Nanobody substitutions against dynein light chain

A glutamate midway along an acidic helix of dynein light chain is the landmark of this site, met by both CDR1 and CDR2 of the starting nanobody. All structures and effects described here come from computational modelling, and none has been checked by experiment.

Target sequence: MASAMPPAENMPEKKEKLEPQIKSVDMSEDMQAEAIEVAQEAMEKNTIEKDIAQHIKREFDQRKGATWHCIVGRNFGSFVTHETKHFIYFYLGHVAILLFKTQ

Starting nanobody: QVQLVESGGGLVQPGGSLRLSCAASGSTSAIGRMGWYRQAPGEQRESVASMGSSGLERYADSVKGRFTISRDNAKNTVALQMNSLKPEDTAVYYCHAKRLRNSKLYDYWGQGTQVTVSS

In silico complex, binder last:
């Protein structure tokens, strides 16, 4: 018998994963959650920012249809035109991730 | 609130199969990755398999090729087909889901279902 049941928790989980910090968004919450999830996986599998961006872009193209763009780096400015409801800009730790779709 | 309810655990012989199922109730929006963790007596809880809402699968090395995760996003259910079961797979299996709320990720856990593999 399990000696410790996981508690039913509604509190933020801080110590197991990099927390997202969403800075700007035009995207459904379902898709935001997916973007964060794919980005966390990309950062687990890759260390080079270009490879992280490639992983995220390719996953979204495959799952959501073309054409997605992804930029991964540290402190950068950006100004882009994107398809409505298909834009997110967030941090995972110290890494900034810009993900958006164009027609 | 998300409530997770597992089913499908039981006693099975080595080499046998079981199918676990988990249903999420409550809020259906922004549930991301769902999956399964397990914990054997005296051991730390470990990830077994999970699937993102877009279908991206993860498996622990110890279960690859034997376990298959599947997910129905419309019903917010996740299932784990466990084949070629070994005594080492004996554990309490917990359904797990991550949900985004107010720009933060939250973890939700089921109560667990016992899987026992014994000759």
């Amino acid at each position: 018998m399990a000696s410790a049941m996981p508690p039913a928790e509604n509190m933020p989980e801080k110590k197991e994963k990099l927390e997202p910090q969403i800075k700007s968004v035009d995207m459904s919450e379902d898709m935001q959650a997916e973007a964060i999830e794919v980005a966390q996986e990309a950062m687990e599998k890759n260390t080079i920012e270009k490879d992280i961006a490639q992983h995220i872009k390719r996953e979204f193209d495959q799952r959501k249809g073309a054409t997605w763009h992804c930029i991964v780096g540290r402190n950068f400015g950006s100004f882009v035109t994107h398809e409505t409801k298909h834009f997110i800009y967030f941090y995972l730790g110290h890494v900034a991730i810009l993900l958006f779709k164009t027609q | 609130q998300v409530q997770l309810v597992e089913s499908g655990g039981g006693l099975v012989q080595p080499g046998g199969s079981l199918r676990l199922s988990c249903a999420a109730s409550g809020s259906t929006s922004a549930i991301g990755r769902m999956g399964w963790y397990r914990q054997a007596p005296g051991e730390q809880r470990e990830s077994v398999a999970s699937m993102g809402s877009s279908g991206l699968e993860r498996y622990a090395d110890s279960v690859k090729g034997r376990f298959t995760i599947s997910r129905d996003n419309a019903k917010n259910t996740v299932a784990l087909q466990m084949n070629s079961l070994k005594p080492e797979d004996t554990a309490v299996y917990y359904c797990h889901a991550k949900r985004l709320r107010n720009s933060k990720l939250y973890d939700y856990w089921g109560q667990g279902t016992q899987v026992t593999v014994s000759s």

Numbering is sequential along each chain, without an antibody scheme. The landmark is target E37, which forms a salt bridge with binder R33, while CDR3 lies against target P20, I22, Q32, A33 and I36. Substitutions are always in the binder, and each variant is compared with the reference, the best design up to that point.

1. It seems that S53V+L56F, placed in the starting design, favors predicted binding. In CDR2, S53 only grazes target E34 and E37, whereas V53 rests on E34 and makes backbone hydrogen bonds to E37 and R63. F56 keeps the leucine's contact with target E41 and reaches K45 as the pose shifts. The added nonpolar surface plausibly covers the stems of these charged side chains. This variant becomes the reference.

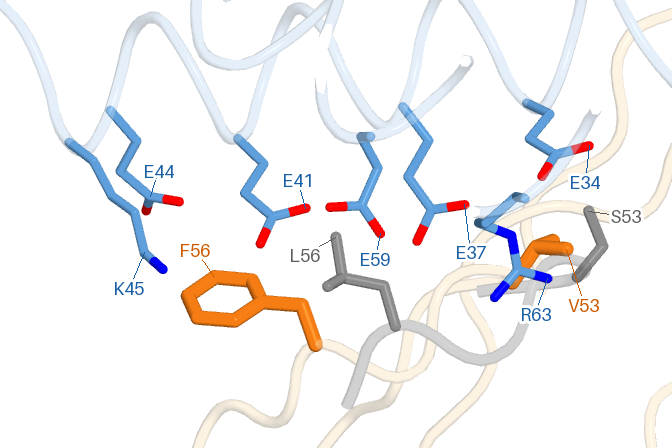
S53V+L56F near target E34, E37, E41, K45 and R63, with old side chains gray, new ones orange and target residues blue. Throughout, dashed lines are the polar contacts of just the one model drawn; the text counts only contacts that most of the models share.

2. The binder is altered by R33Y+G52Q, and its predicted grip loosens sharply. No reliable pose emerges. Tyrosine cannot reproduce the salt bridge from R33 in CDR1 to target E37, and glutamine adds bulk where the G52 backbone bonds to that same glutamate. Either could contribute.

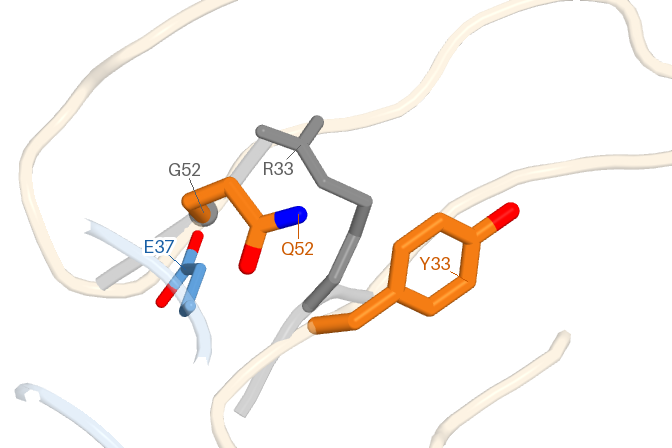
R33Y+G52Q beside target E37, with the variant laid onto the earlier pose.

3. A quick look at K98E+S103K: it seems to help modelled binding. In CDR3, K98 has no stable partner, but E98 forms a salt bridge with target K17, suggesting that an acid suits this spot. K103 lies against target I22, as the serine does. The pose moves, bringing binder F56 onto target V38 and E59. Both substitutions are carried forward.

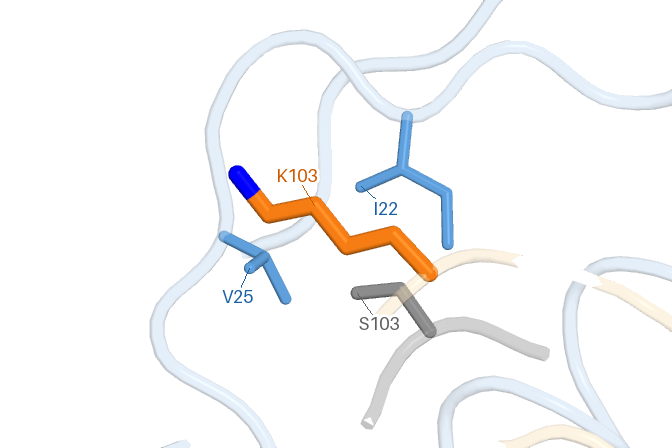
S103K beside target I22 and V25.

4. Swapped into the reference, V53P+F56S leaves predicted binding about the same. P53 touches target E34 and E37 but lacks the valine's backbone hydrogen bond. S56 trades ring contacts with V38, E41 and E59 for a hydrogen bond to E41. The new contacts may offset those lost, and the reference stays.

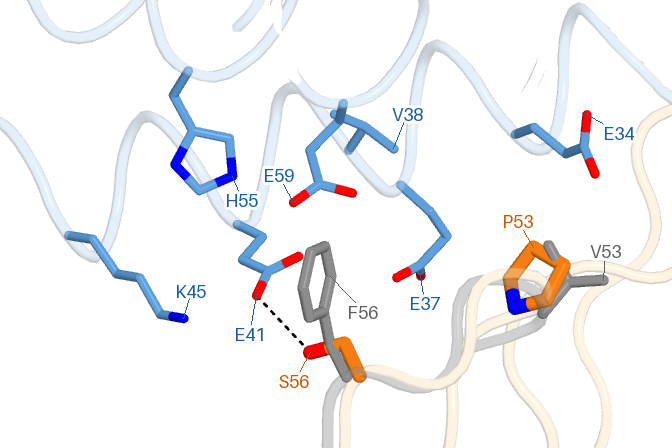
V53P+F56S near target E34, E37, V38, E41 and E59.

5. Placed in the reference, E98P+D107G appears unfavorable to computed binding. P98 gives up the salt bridge to target K17, while G107 merely brushes M11 and E13. Both substitutions may change the shape of CDR3, and in the shifted pose CDR2 loses contacts with target E34, V38 and R63.

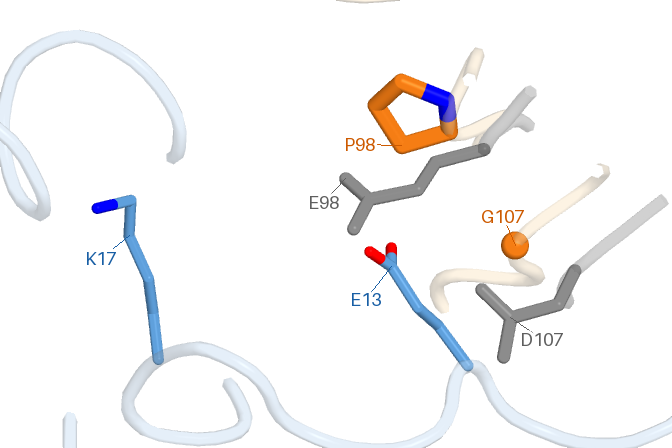
E98P+D107G near target E13 and K17.

6. The binder takes on A30I+G52L, and its expected grip is much as before. In CDR1, I30 loses the alanine's contact with target E29 and its backbone bond to D30. L52 settles against E37 and E41, and CDR2 exchanges contacts at E34, V38 and R63 for others at E41, E44 and K45. This looks like an even trade and is not kept.

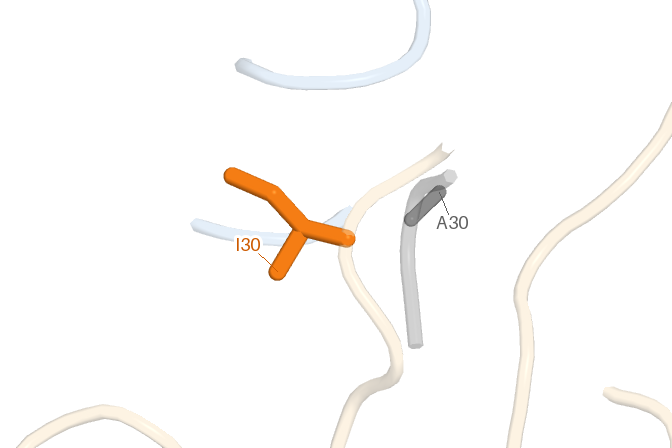
A30I with the old binder laid onto the new pose and no target residue close enough to draw.

7. A quick pass on G52R+F56L suggests no real change in predicted binding. Where glycine hardly meets the target, R52 forms salt bridges with E37 and E44 and a hydrogen bond to Q40. However, L56 loses the ring's contacts with V38 and E59, and CDR2 leaves E34 and R63, which may cancel the gain. The reference is unchanged.

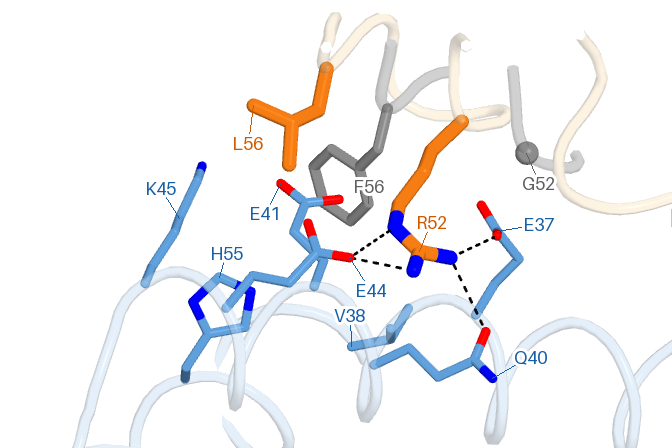
G52R+F56L near target E37, V38, Q40, E41 and E44.

8. Introduced into the reference, N102S+K103A impairs modelled binding. S102 preserves the backbone hydrogen bond to target E29, and A103 still touches I22, so local contacts explain little. Removing a positive charge near an acidic target may matter, as may binder F56 slipping off V38 and E59.

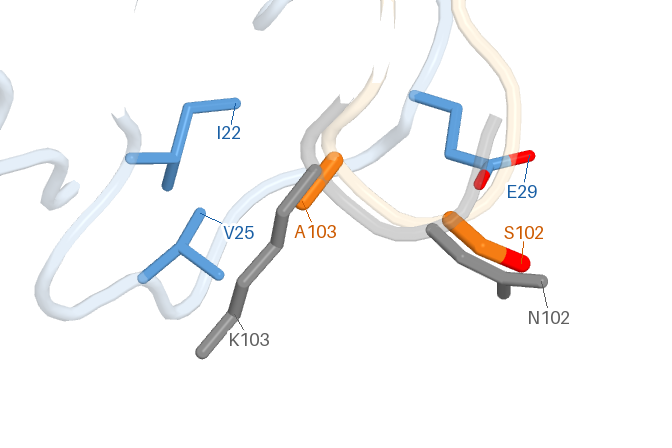
N102S+K103A near target I22, V25 and E29.

9. It seems that R33L+L100F is unfavorable to predicted binding. Position 33 touches the target only lightly before and after, but loses its positive charge near E37. In CDR3, F100 keeps target Q32 and A33 and exchanges E29 for I22 and I36. The ring may fit less well, since binder A30 and F56 lose contacts elsewhere.

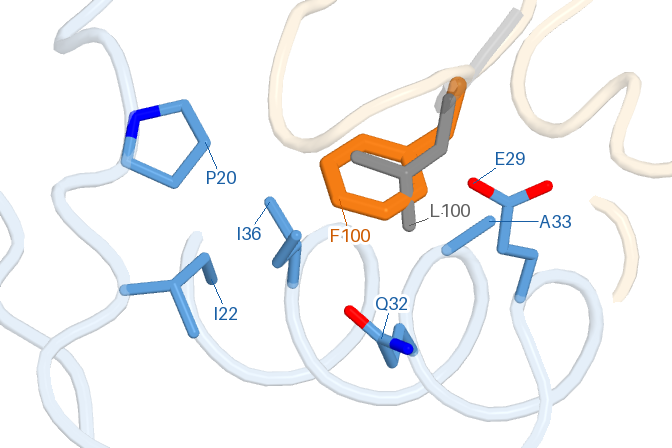
L100F among target I22, E29, Q32, A33 and I36.

10. With R33H+L100T, the binder's computed grip is greatly loosened. The model finds no dependable pose. Histidine is mostly uncharged, and threonine is shorter and more polar than the leucine lying against target E29, Q32 and A33. The two effects cannot be separated.

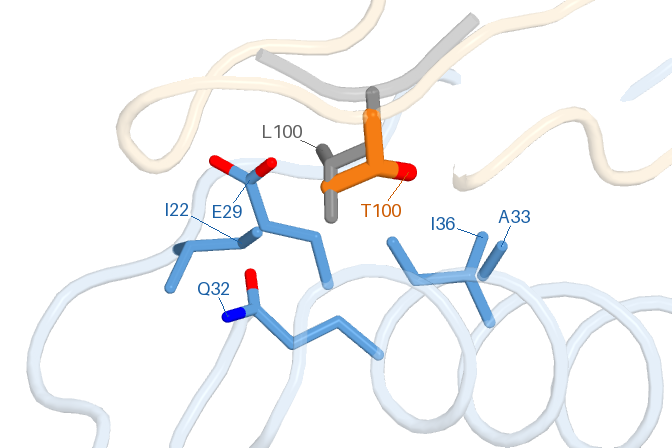
L100T near target E29, Q32, A33 and I36.

11. A quick look at S54D+K103F: it seems to hurt predicted binding badly. The pose is left unresolved. S54 in CDR2 makes a backbone bond to target R63, but an aspartate here would also lie near E34, E37 and E59, where repulsion is likely. F103 removes a positive charge and brings a rigid ring toward I22.

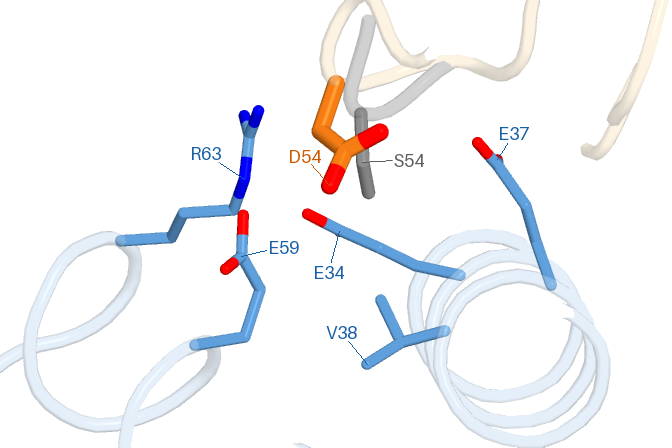
S54D near target E34, E37, E59 and R63, with the variant laid onto the earlier pose.

12. Swapped into the reference, S29M+G52F weakens expected binding. M29 in CDR1 rests on target D30 and F52 on E37 and E41, all of which the smaller residues at most graze. Yet CDR2 loses contacts with E34, V38 and R63. The ring may displace the loop without the compensating polar bonds seen with leucine or arginine at 52.

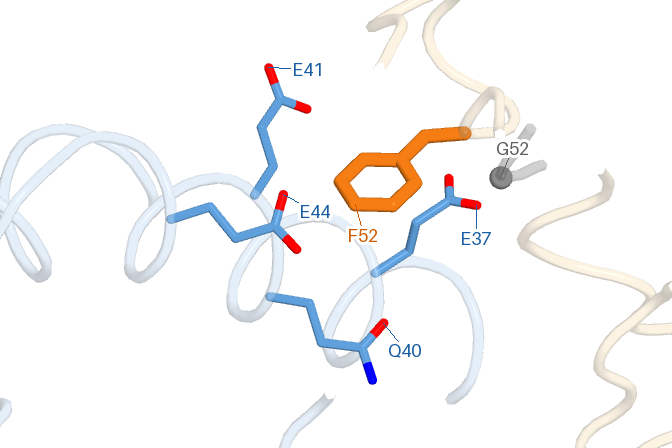
G52F beside target E37, Q40, E41 and E44.

13. Placed in the reference, G32L+R58H appears strongly favorable to predicted binding. G32 in CDR1 has no lasting contact, whereas L32 lies across target A33, I36 and E37, probably covering an exposed nonpolar patch. In CDR2, H58 replaces a salt bridge to E44 with hydrogen bonds to E41 and E44. The pose adjusts, and binder R101 pairs with target E29. The credit cannot be divided, and both substitutions enter the reference.

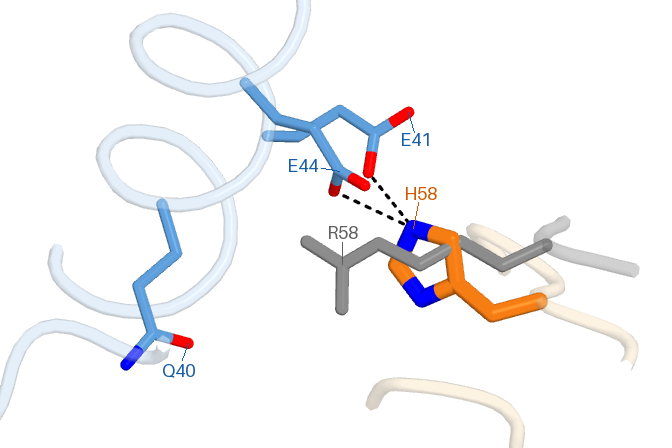
R58H near target Q40, E41 and E44.

14. The binder is altered by L100Y+N102Y, and its modelled grip loosens. Y100 retains the leucine's contacts and adds a hydrogen bond to target Q32, while Y102 keeps the backbone bond to E29. Binder A30 loses E29 and H58 loses E44, so accommodating the rings may cost contacts elsewhere.

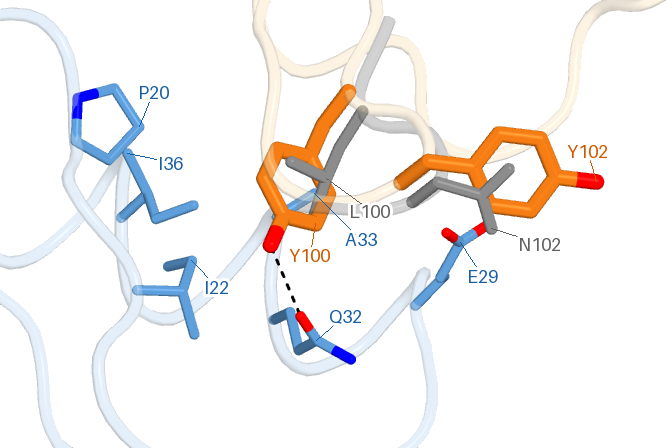
L100Y+N102Y near target I22, E29, Q32, A33 and I36.

15. A quick pass on R33T+L105M points to weaker predicted binding. T33 replaces the arginine's like-charge approach to target K17 with a hydrogen bond, but forfeits the salt bridge to E37, which is plausibly worth more. M105 in CDR3 sits on target P20, as leucine does.

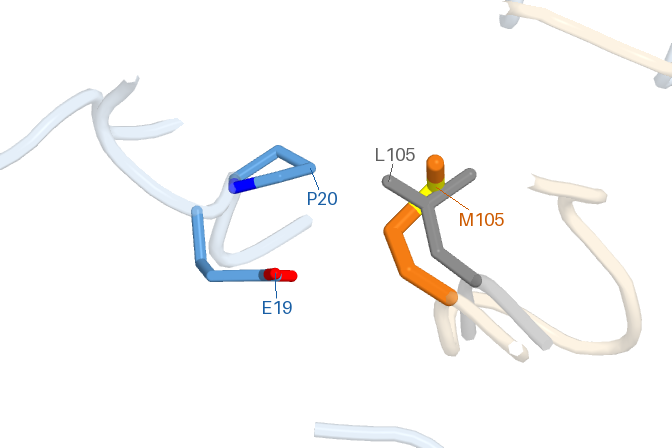
L105M beside target E19 and P20.

16. Introduced into the reference, N102K+L105N impairs computed binding. K102 maintains the backbone bond to target E29, and N105 stays on P20 while adding a hydrogen bond to E19. The contacts do not account for the decline, though a polar amide may suit the proline ring less than leucine.

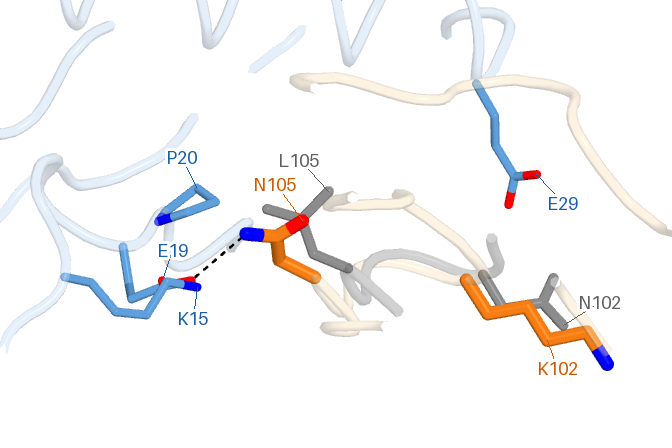
N102K+L105N near target E19, P20 and E29.

17. It seems that S54K+L100T is highly unfavorable to predicted binding. No credible pose is obtained. Lysine removes the serine hydroxyl that bonds to target E37 and puts a long cation near R63. Threonine probably covers I22, Q32, A33 and I36 poorly, and both variants containing T100 lack a clear pose.

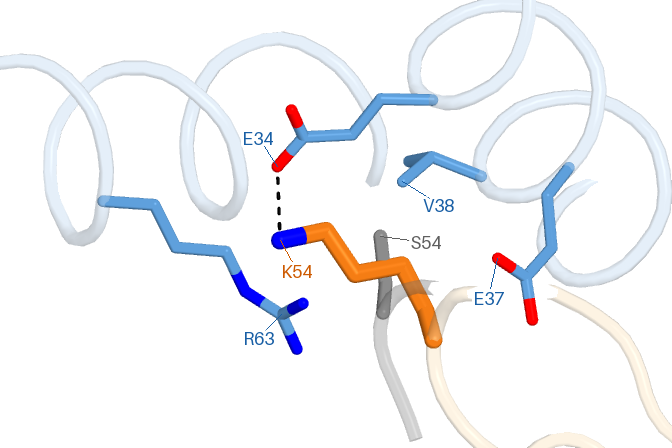
S54K near target E34, E37, V38 and R63.

18. With R33D+V53H, the binder's expected grip slackens greatly. D33 forms salt bridges with target K15 and K17 but confronts E37 with a like charge. H53 makes a backbone bond to E37 while losing the valine's contact with E34. As the pose shifts, binder L32, S54 and F56 also lose contacts, suggesting that the lysines cannot make up for a disturbed fit on the helix.

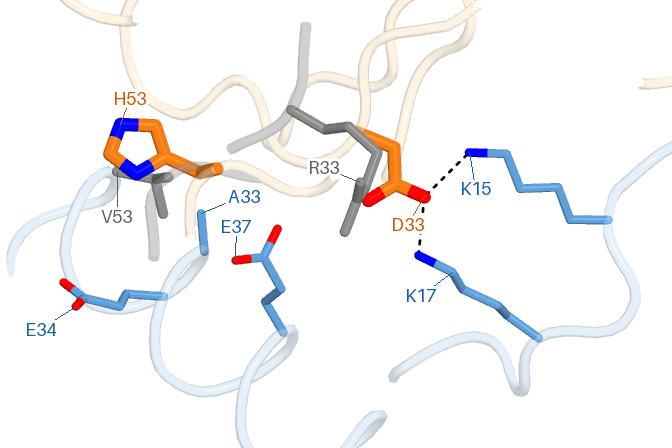
R33D+V53H near target K15, K17, E34 and E37.

19. A quick look at S29F+L105I: it seems to hurt modelled binding severely. F29 only skims target D30, like serine, and I105 remains on P20. Binder L32 and L100 both lose I36, and H58 loses E44. These losses may contribute, but the local contacts do not explain so large a drop.

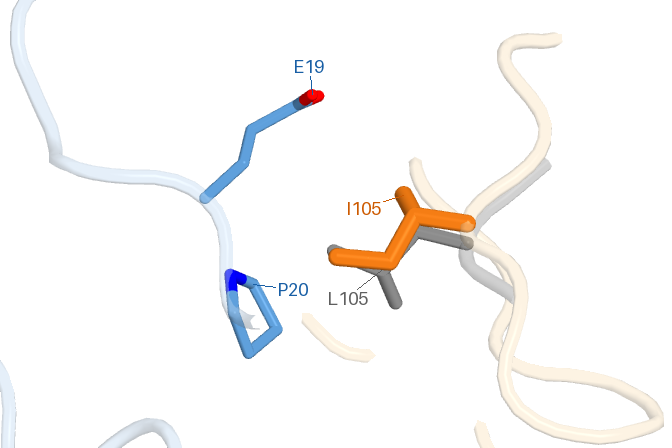
L105I beside target E19 and P20.

The best design overall is variant 13, which carries G32L+S53V+L56F+R58H+K98E+S103K. It is predicted to bind far better than the start, with a confidently modelled interface.

Final sequence: QVQLVESGGGLVQPGGSLRLSCAASGSTSAILRMGWYRQAPGEQRESVASMGVSGFEHYADSVKGRFTISRDNAKNTVALQMNSLKPEDTAVYYCHAERLRNKKLYDYWGQGTQVTVSS

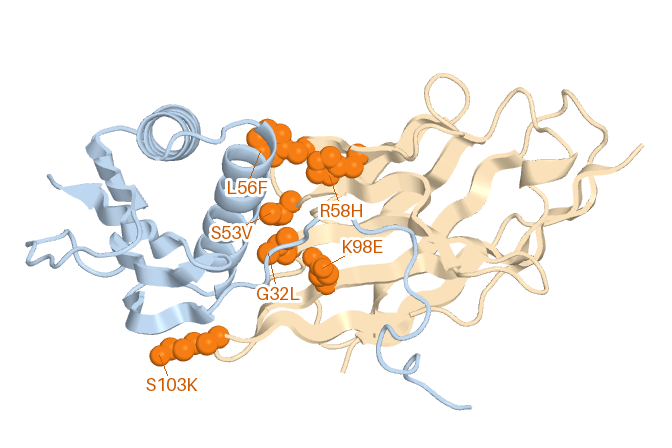
The final complex, with the target pale blue, the binder pale orange and side chains that differ from the start as orange spheres.

The predictions favor nonpolar cover over target P20, I22, A33 and I36, with polar partners for the helix glutamates. Binder leucines at 32, 100 and 105 supply the cover. R33 and a small, hydrogen-bonding S54 engage target E37, H58 meets E41 and E44, and R101 and the N102 backbone hold E29. V53, F56, E98 and K103 belong to the favored set, although the K17 salt bridge is absent from the final model and positions 53 and 56 tolerate some alternatives.

Since every variant changes two residues, the cautions are inferences. The predictions disfavor replacing R33, charging position 54, putting threonine or a ring at 100, and exchanging N102 or L105. Bulk at 29 or 52 brings no predicted gain, and a new contact appears to be worth little if it draws CDR2 away from target E34, V38 and R63.